A nanobody against a helical face of cytochrome c

The binder covers a largely helical surface of a cytochrome c from Pseudomonadota, where acidic and polar side chains lie among hydrophobic ones. It is a nanobody (VHH) that meets this surface mainly through its three CDR loops.

Target: MNKKIVLLLLLLMVSMPHAESDIDHESAIGSQLPNHIRSLLIEEMQAITTSMDVIFRALVAGEHDQVVPQAQAIHDSFIMAQKMTEADSKTLEEVLPEEFIKRDQAFHHLSAELAEAARNKDQAKQFKLYQDMQQACLACHQKHALDRFPNLKSESIGE

Starting nanobody: QVQLVESGGGLVQAGDSLRLACAASGITRLIQSMGWFRQAPGKEREYIARIEWYLGIAYYADSVKGRYTISRDNAKNTAYLQMNSLKPEDTANYYCAAEMPYGSRGPAGPADYWGQGTQVTVSS

Computed backbone of the complex, before any changes:
């Protein structure tokens, strides 16, 4: 086969990565946000991850008093609560799908329950709530952040 | 950002029932929860009840469990407090409060937005 024809065929074969290039607006919510708000969301996710790591270590060591402030901080929000303006909040209300808002509220509720379970020193309940929080992270990313986490597409997870 | 307007207060007799309403306007889709506090003359403000806005899960202070019911109507952006078997010690100014997901302070903590209050007076 002519080398020019092979190069052309290779260029055509690479012209369009397929499977996930047509992610709908709800599956890529971060890309629907103004850059400033998207940056705040990313910072919030990083802070949540740090707190989840501390909570894991505290849970396996039975250190309930360390779980309380971390779970409370996740519930209270780290970055977005301190830095969002009224205009940013209005933009979020207009952009965010109803299901995203529902998932966010459910996650904050789980974190409040974890803080309460830790105050009560209920180890078994803390482990269950931590697992529920991990599952909530995956479900939200699978639904709304496939552009950032493409390996979470349904056919990758359990089809 | 969120405005809260209470209604339904008034003068009632002991044993009566009363229903308070709190209508929310503004950035209402982001509300995490709505709730009620009360303040009797000469006393500190007391947490009464809270309802998760989307989840609908209700929480109550021990002082009112079994007598008060909190509910909400998503279509009207309104929370309700049904108060049954009212006693003179329930006399207070009742405040509606709203909690935002990014500024939440927990079930009994300070809220992000407050109404002006509605007076409930229970005579014997």
């Amino acid at each position: 086969m002519n080398k020019k024809i092979v190069l052309l065929l290779l260029l055509l074969m690479v012209s369009m990565p397929h499977a996930e290039s047509d992610i709908d607006h709800e599956s890529a919510i971060g890309s629907q946000l103004p850059n400033h708000i998207r940056s705040l969301l990313i910072e919030e996710m990083q802070a949540i991850t740090t707190s989840m790591d501390v909570i894991f270590r505290a849970l396996v060591a039975g250190e309930h008093d360390q779980v309380v402030p971390q779970a409370q901080a996740i519930h209270d929000s780290f970055i977005m609560a301190q830095k969002m303006t009224e205009a940013d909040s209005k933009t979020l209300e207009e952009v965010l799908p109803e299901e995203f808002i529902k998932r966010d509220q459910a996650f904050h509720h789980l974190s409040a329950e974890l803080a309460e379970a830790a105050r009560n020193k209920d180890q078994a309940k803390q482990f269950k709530l931590y697992q529920d929080m991990q599952q909530a992270c995956l479900a939200c990313h699978q639904k709304h952040a496939l552009d950032r986490f493409p390996n979470l597409k349904s056919e990758s997870i359990g089809e | 950002q969120v405005q809260l307007v209470e209604s339904g207060g008034g003068l009632v007799q002991a044993g009566d029932s009363l229903r308070l309403a709190c209508a929310a306007s503004g950035i209402t889709r982001l509300i995490q929860s709505m709730g009620w506090f009360r303040q009797a003359p000469g006393k500190e403000r007391e947490y009464i009840a809270r309802i998760e806005w989307y989840l609908g899960i209700a929480y109550y202070a021990d002082s009112v469990k079994g007598r008060y019911t909190i509910s909400r109507d998503n279509a009207k952006n309104t929370a309700y407090l049904q108060m049954n078997s009212l006693k003179p010690e329930d006399t207070a100014n009742y405040y509606c409060a709203a909690e935002m997901p990014y500024g939440s302070r927990g079930p009994a903590g300070p809220a992000d937005y407050w109404g002006q209050g509605t007076q409930v007076t229970v005579s014997s």

Residues are numbered sequentially along each chain, not by an antibody scheme. All structures and changes in binding described here are computed, not measured. Each step edits the binder and is compared with the baseline, the best design so far.

The first step is Q32W/Y54W, whose predicted affinity exceeds that of the starting design. In CDR1, Gln32 touched only the target's Gln105, whereas Trp32 also lies against Asp104 and His108. In CDR2, Trp54 keeps the tyrosine's contacts with target Lys102 and Gln105 and adds Glu98 and Ile101. The binder shifts, loosening contacts at Gln1 and Ile27, while the backbone of its residues 53 to 55 gains hydrogen bonds to target Gln105. The broader rings plausibly cover more surface, though neither can be credited alone. Both enter the baseline.

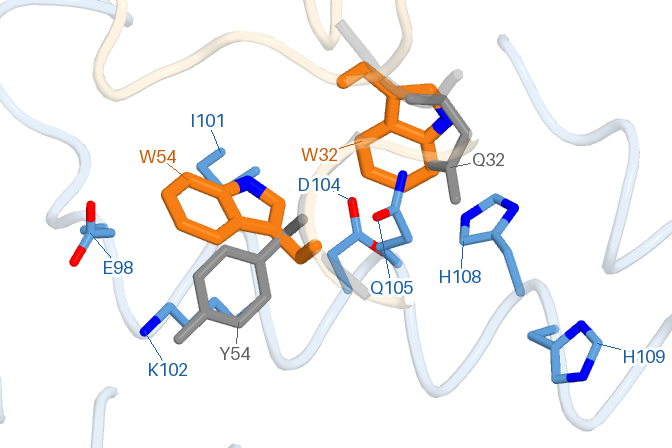
Q32W/Y54W beside target Ile101, Gln105 and His108, with old side chains gray, new ones orange and target residues blue. Here and below, any dashes link polar atoms that lie close in one sampled model; only those that persist from model to model count as bonds in the text.

With R29G/L55E included, the binder is expected to underperform the baseline by a wide margin. Arg29 in CDR1 hydrogen-bonded to the backbone of target Glu93 and Leu96, and Leu55 in CDR2 rested on target Gln105, Ala106 and His109. The variant has no reliable placement. Glycine removes a hydrogen-bond donor and glutamate puts charge into a packing site, so either could be responsible.

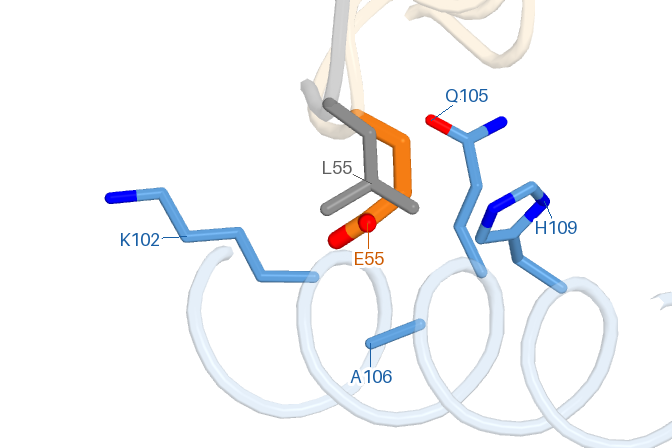
L55E near target Gln105, Ala106 and His109.

The W32H/W53I variant binds less well in the model, and its position is uncertain. Histidine offers a smaller ring to target Asp104, Gln105 and His108. Trp53 in CDR2 bonded to target Gln105 through its backbone, so any cost of isoleucine may be indirect.

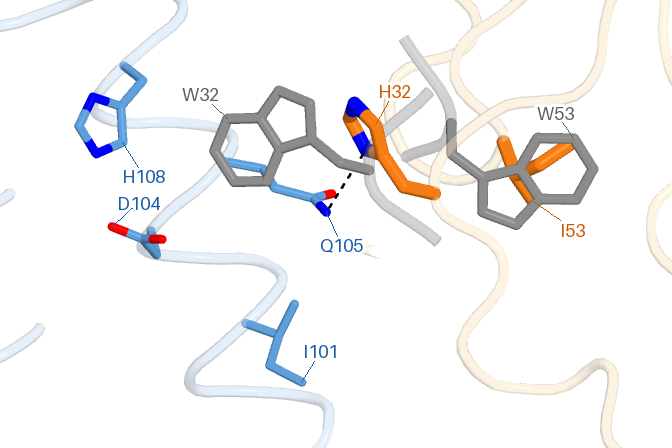
W32H/W53I near target Asp104, Gln105 and His108.

For predicted binding, L30F/Y102F is strongly detrimental. Leu30 in CDR1 sat against target Glu93 and Ile101. Tyr102 in CDR3 lay among target Met80, Met84, Leu92 and Leu96, hydrogen-bonding to Asp104 and, through backbone, to Ser89. No dependable complex emerges; the edits add bulk at one site and remove a hydroxyl at the other.

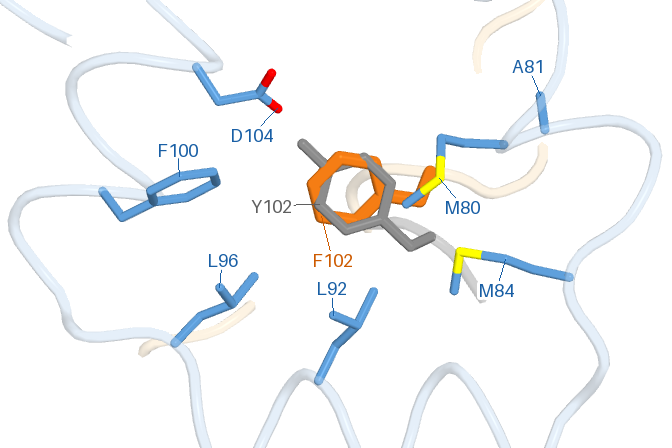
Y102F among target Met80, Met84, Leu92 and Asp104.

The computed affinity of L30D/R105Y trails the baseline's by far, and the binding mode is unresolved. Aspartate replaces the leucine next to target Glu93 and Ile101, where it could be repelled by the acid and poorly solvated. The binder's Arg105, in CDR3, only grazed target Phe78, but its replacement may also contribute.

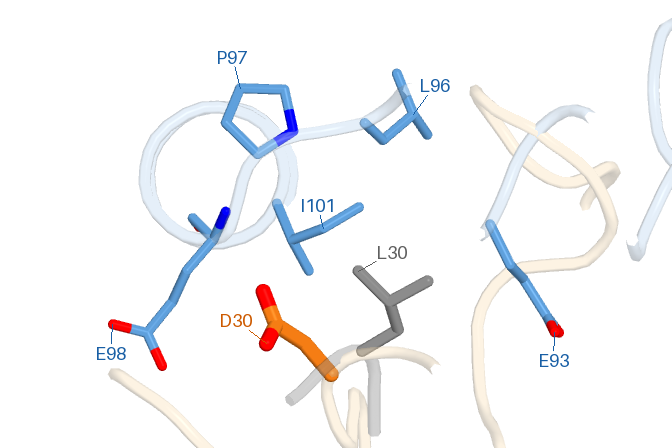
L30D laid onto the baseline pose, near target Glu93, Glu98 and Ile101.

Carrying R29P/Y102K, the binder is predicted to fall well below the baseline, with no clear orientation. Proline cannot donate Arg29's hydrogen bonds to the target backbone. Lysine might pair with target Asp104, but it would bring charge among the methionines and leucines that surrounded the tyrosine ring.

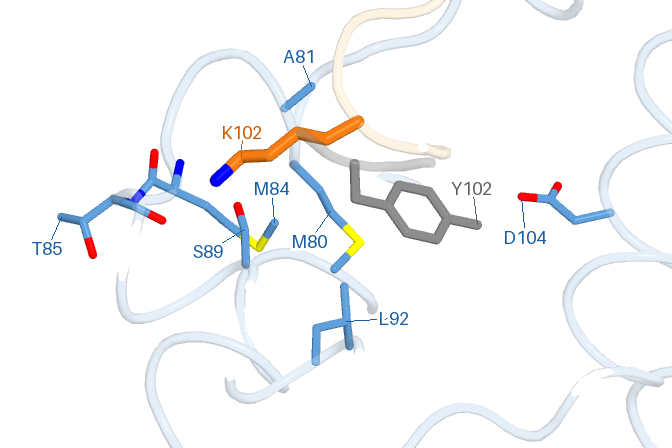
Y102K laid onto the baseline pose, near target Met84, Leu92 and Asp104.

The L30D/E52Y variant is modelled to bind much more weakly and cannot be placed with confidence. Aspartate again faces target Glu93, while a bulky ring replaces CDR2's Glu52, which touched target Gln105. The recurrence casts suspicion on Asp30 without isolating it.

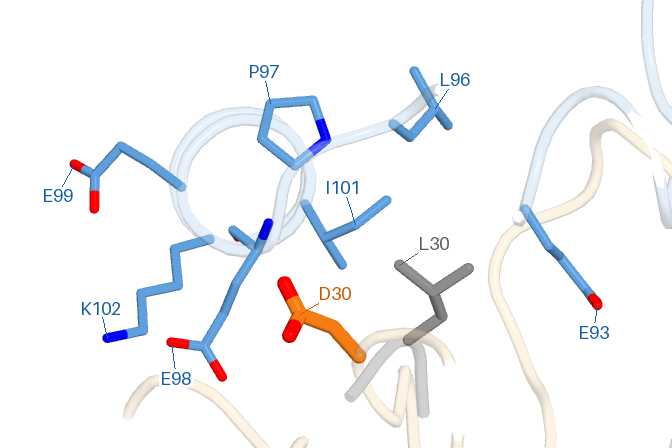
L30D laid onto the baseline pose, near target Glu93, Leu96 and Ile101.

On its own, Y102F is detrimental to predicted binding and leaves the complex ill defined. Phenylalanine keeps the ring but lacks the hydroxyl, so the hydrogen bond to target Asp104 probably matters. The loss is smaller than with L30F/Y102F, suggesting that Phe30 carried a cost of its own.

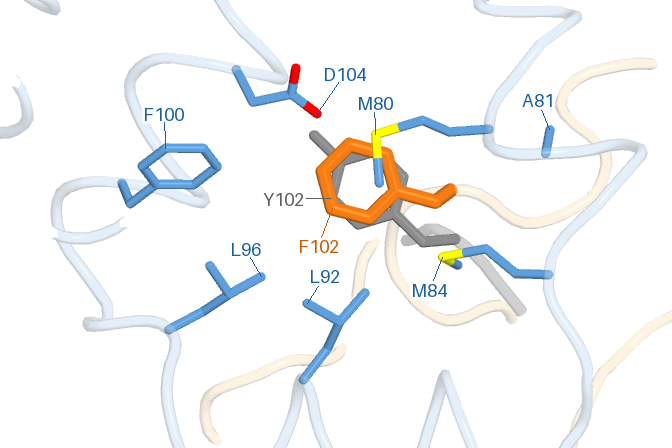
Y102F near target Met80, Leu92, Leu96 and Asp104.

The affinity expected of W32E/S104H trails that of the baseline, and no trustworthy arrangement is found. Glutamate gives up Trp32's broad surface and brings negative charge toward target Asp104. Histidine enlarges the binder's Ser104, a CDR3 residue that touched target Glu86. Their effects cannot be separated.

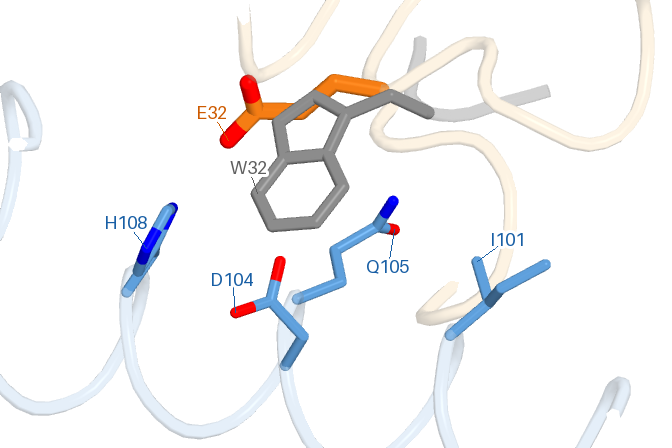
W32E near target Asp104, Gln105 and His108.

As long as R29S/P101Q is included, the binder is predicted to do far worse than the baseline. Serine is probably too short to reach the backbone of target Glu93 and Leu96. The binder's Pro101 only brushed target Ile101, but may help shape CDR3. The new contacts cannot be determined reliably.

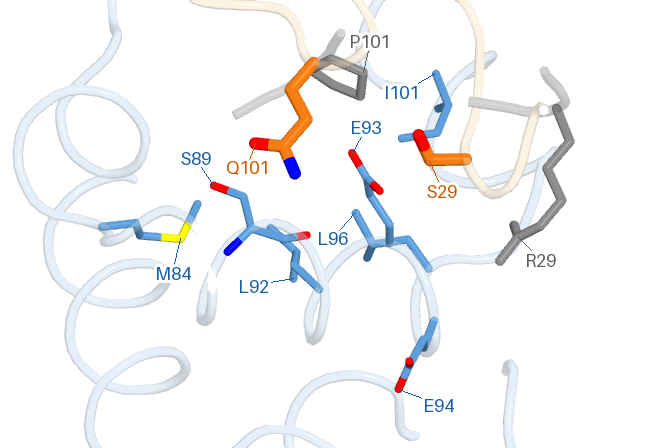
R29S/P101Q laid onto the baseline pose, near target Glu93, Leu96 and Ile101.

The R29K variant binds about as well as the baseline in the model. Lysine keeps the hydrogen bonds to the backbone of target Glu93 and Leu96, and lies against Glu93, Glu98 and Ile101. The binder's Leu30 trades target Ile101 for Ser89 and Leu92, and Trp53 loses its bond to target Gln105. Either long, positive donor appears to serve, and the baseline keeps arginine.

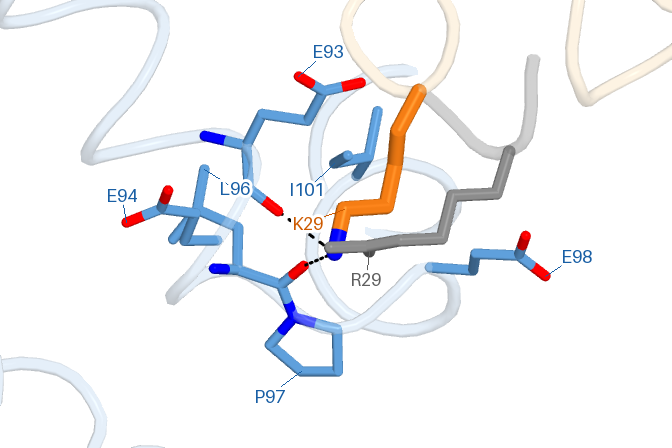
R29K near target Glu93, Leu96, Glu98 and Ile101.

For computed binding, W32Q/E52S is highly unfavorable, leaving no credible binding mode. Position 32 returns to glutamine, which in the starting design missed target Asp104 and His108, and serine shortens the side chain that met target Gln105 from position 52. Both plausibly thin the cover over this helix.

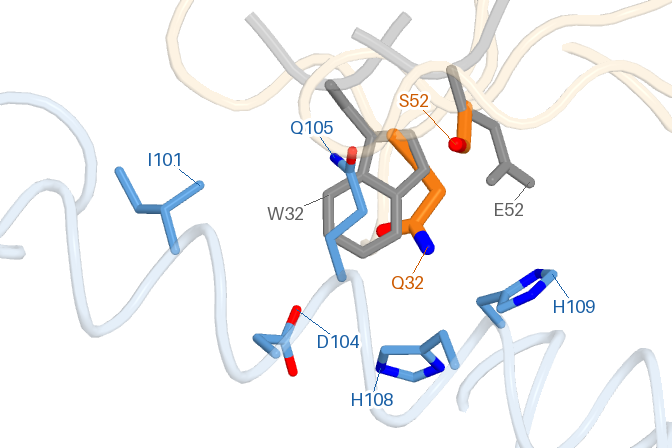
W32Q/E52S near target Asp104, Gln105 and His108.

The predicted affinity of R29N/L55F falls far short of the baseline's, and its placement is doubtful. Asparagine can donate hydrogen bonds to the target backbone but lacks arginine's reach and charge. Phenylalanine preserves Leu55's hydrophobicity, yet may fit poorly against target Ala106 and His109.

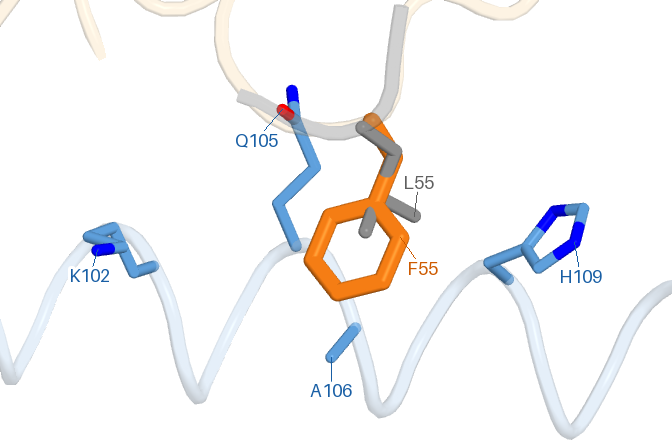
L55F near target Gln105, Ala106 and His109.

With L30E/S104D, the binder is expected to lag far behind the baseline and finds no settled position. The edits put acids where Leu30 met target Glu93 and Ser104 met target Glu86, making charge repulsion a reasonable explanation at either site.

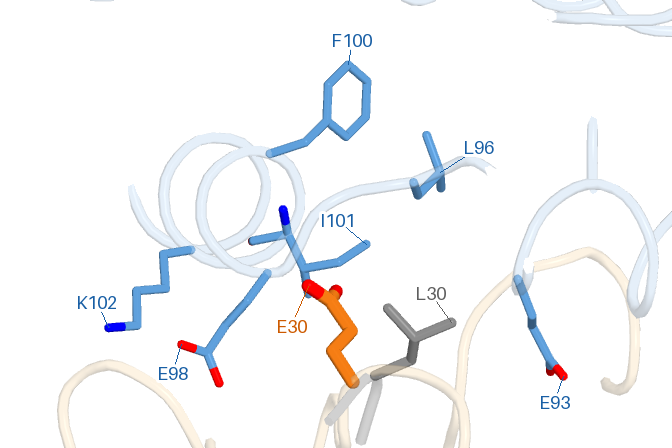
L30E laid onto the baseline pose, near target Glu93, Glu98 and Ile101.

The S104P variant is predicted to bind much better. Serine touched only target Glu86, whereas proline also rests on Met84 and Thr85. The binder's Gln1 regains target Glu86, Ile27 regains Ser89, and Leu30 exchanges Ile101 for Ser89. Proline's compact ring probably fits this turn of the target and may also stiffen CDR3. The edit joins the baseline.

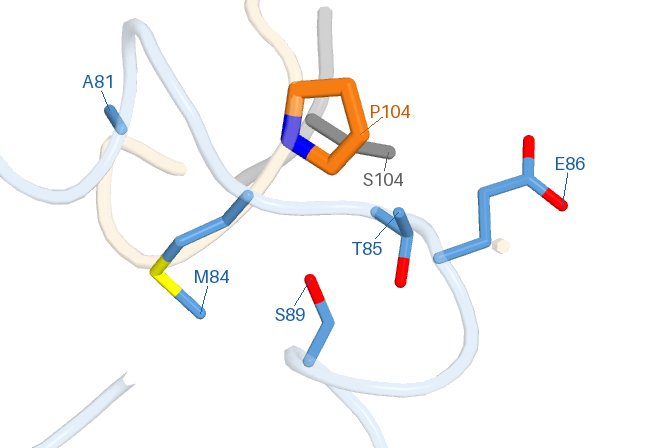
S104P near target Met84, Thr85 and Glu86.

For predicted binding, W54Y/L55G is severely detrimental. Tyr54 keeps target Glu98, Ile101 and Lys102 and a backbone hydrogen bond to Gln105, but no longer packs against Gln105. Gly55 merely skims Gln105, giving up Ala106 and His109. The binder's Leu30 and Trp32 gain target Ile101, while Gln1 and Ile27 lose contacts. Reduced CDR2 packing is the likely cause, though neither edit is isolated.

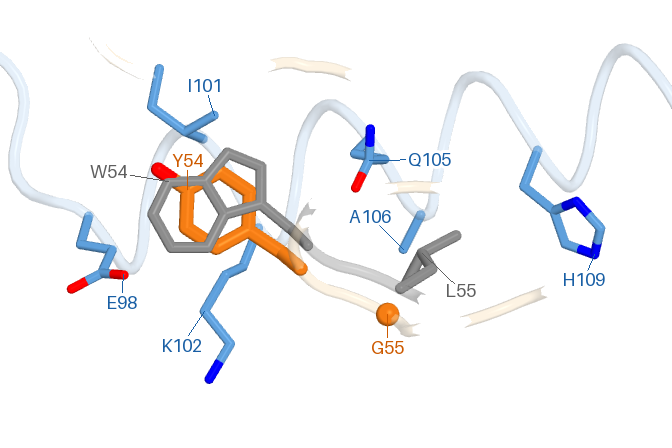
W54Y/L55G near target Lys102, Gln105, Ala106 and His109.

The best design overall carries Q32W/Y54W/S104P. It is predicted to bind far better than the starting design, with moderate confidence in its modelled interface.

Final nanobody: QVQLVESGGGLVQAGDSLRLACAASGITRLIWSMGWFRQAPGKEREYIARIEWWLGIAYYADSVKGRYTISRDNAKNTAYLQMNSLKPEDTANYYCAAEMPYGPRGPAGPADYWGQGTQVTVSS

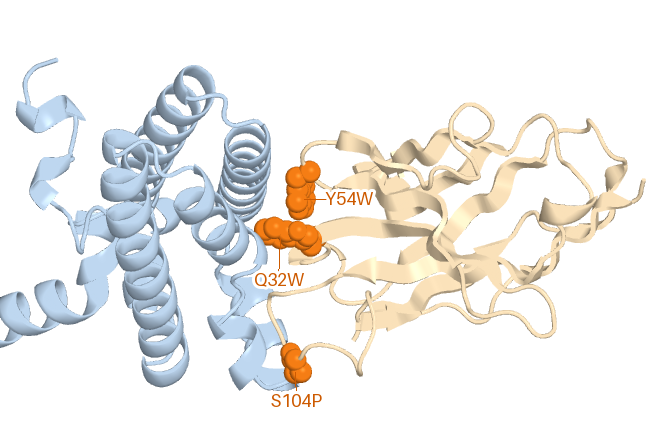
The final complex, with the target pale blue, the binder pale orange and the side chains that differ from the start as orange spheres.

On this target, the predictions favor broad packing around Gln105, supplied by binder tryptophans at 32 and 54 and leucine at 55, with backbone hydrogen bonds from CDR1 and CDR2. In CDR3 they favor tyrosine at 102, its ring against target Leu92 and Leu96 and its hydroxyl available to Asp104, and proline at 104 against target Met84 to Glu86. In CDR1 they favor arginine or lysine at 29, reaching the backbone of target Glu93 and Leu96, and leucine at 30.

They disfavor removing the Tyr102 hydroxyl, shortening position 29, shrinking the side chains around target Gln105, enlarging Leu30 or Leu55, and placing acids near target Glu86, Glu93 or Asp104. Only the conclusions about Tyr102, Pro104 and lysine at 29 rest on single edits; the others are inferred from pairs.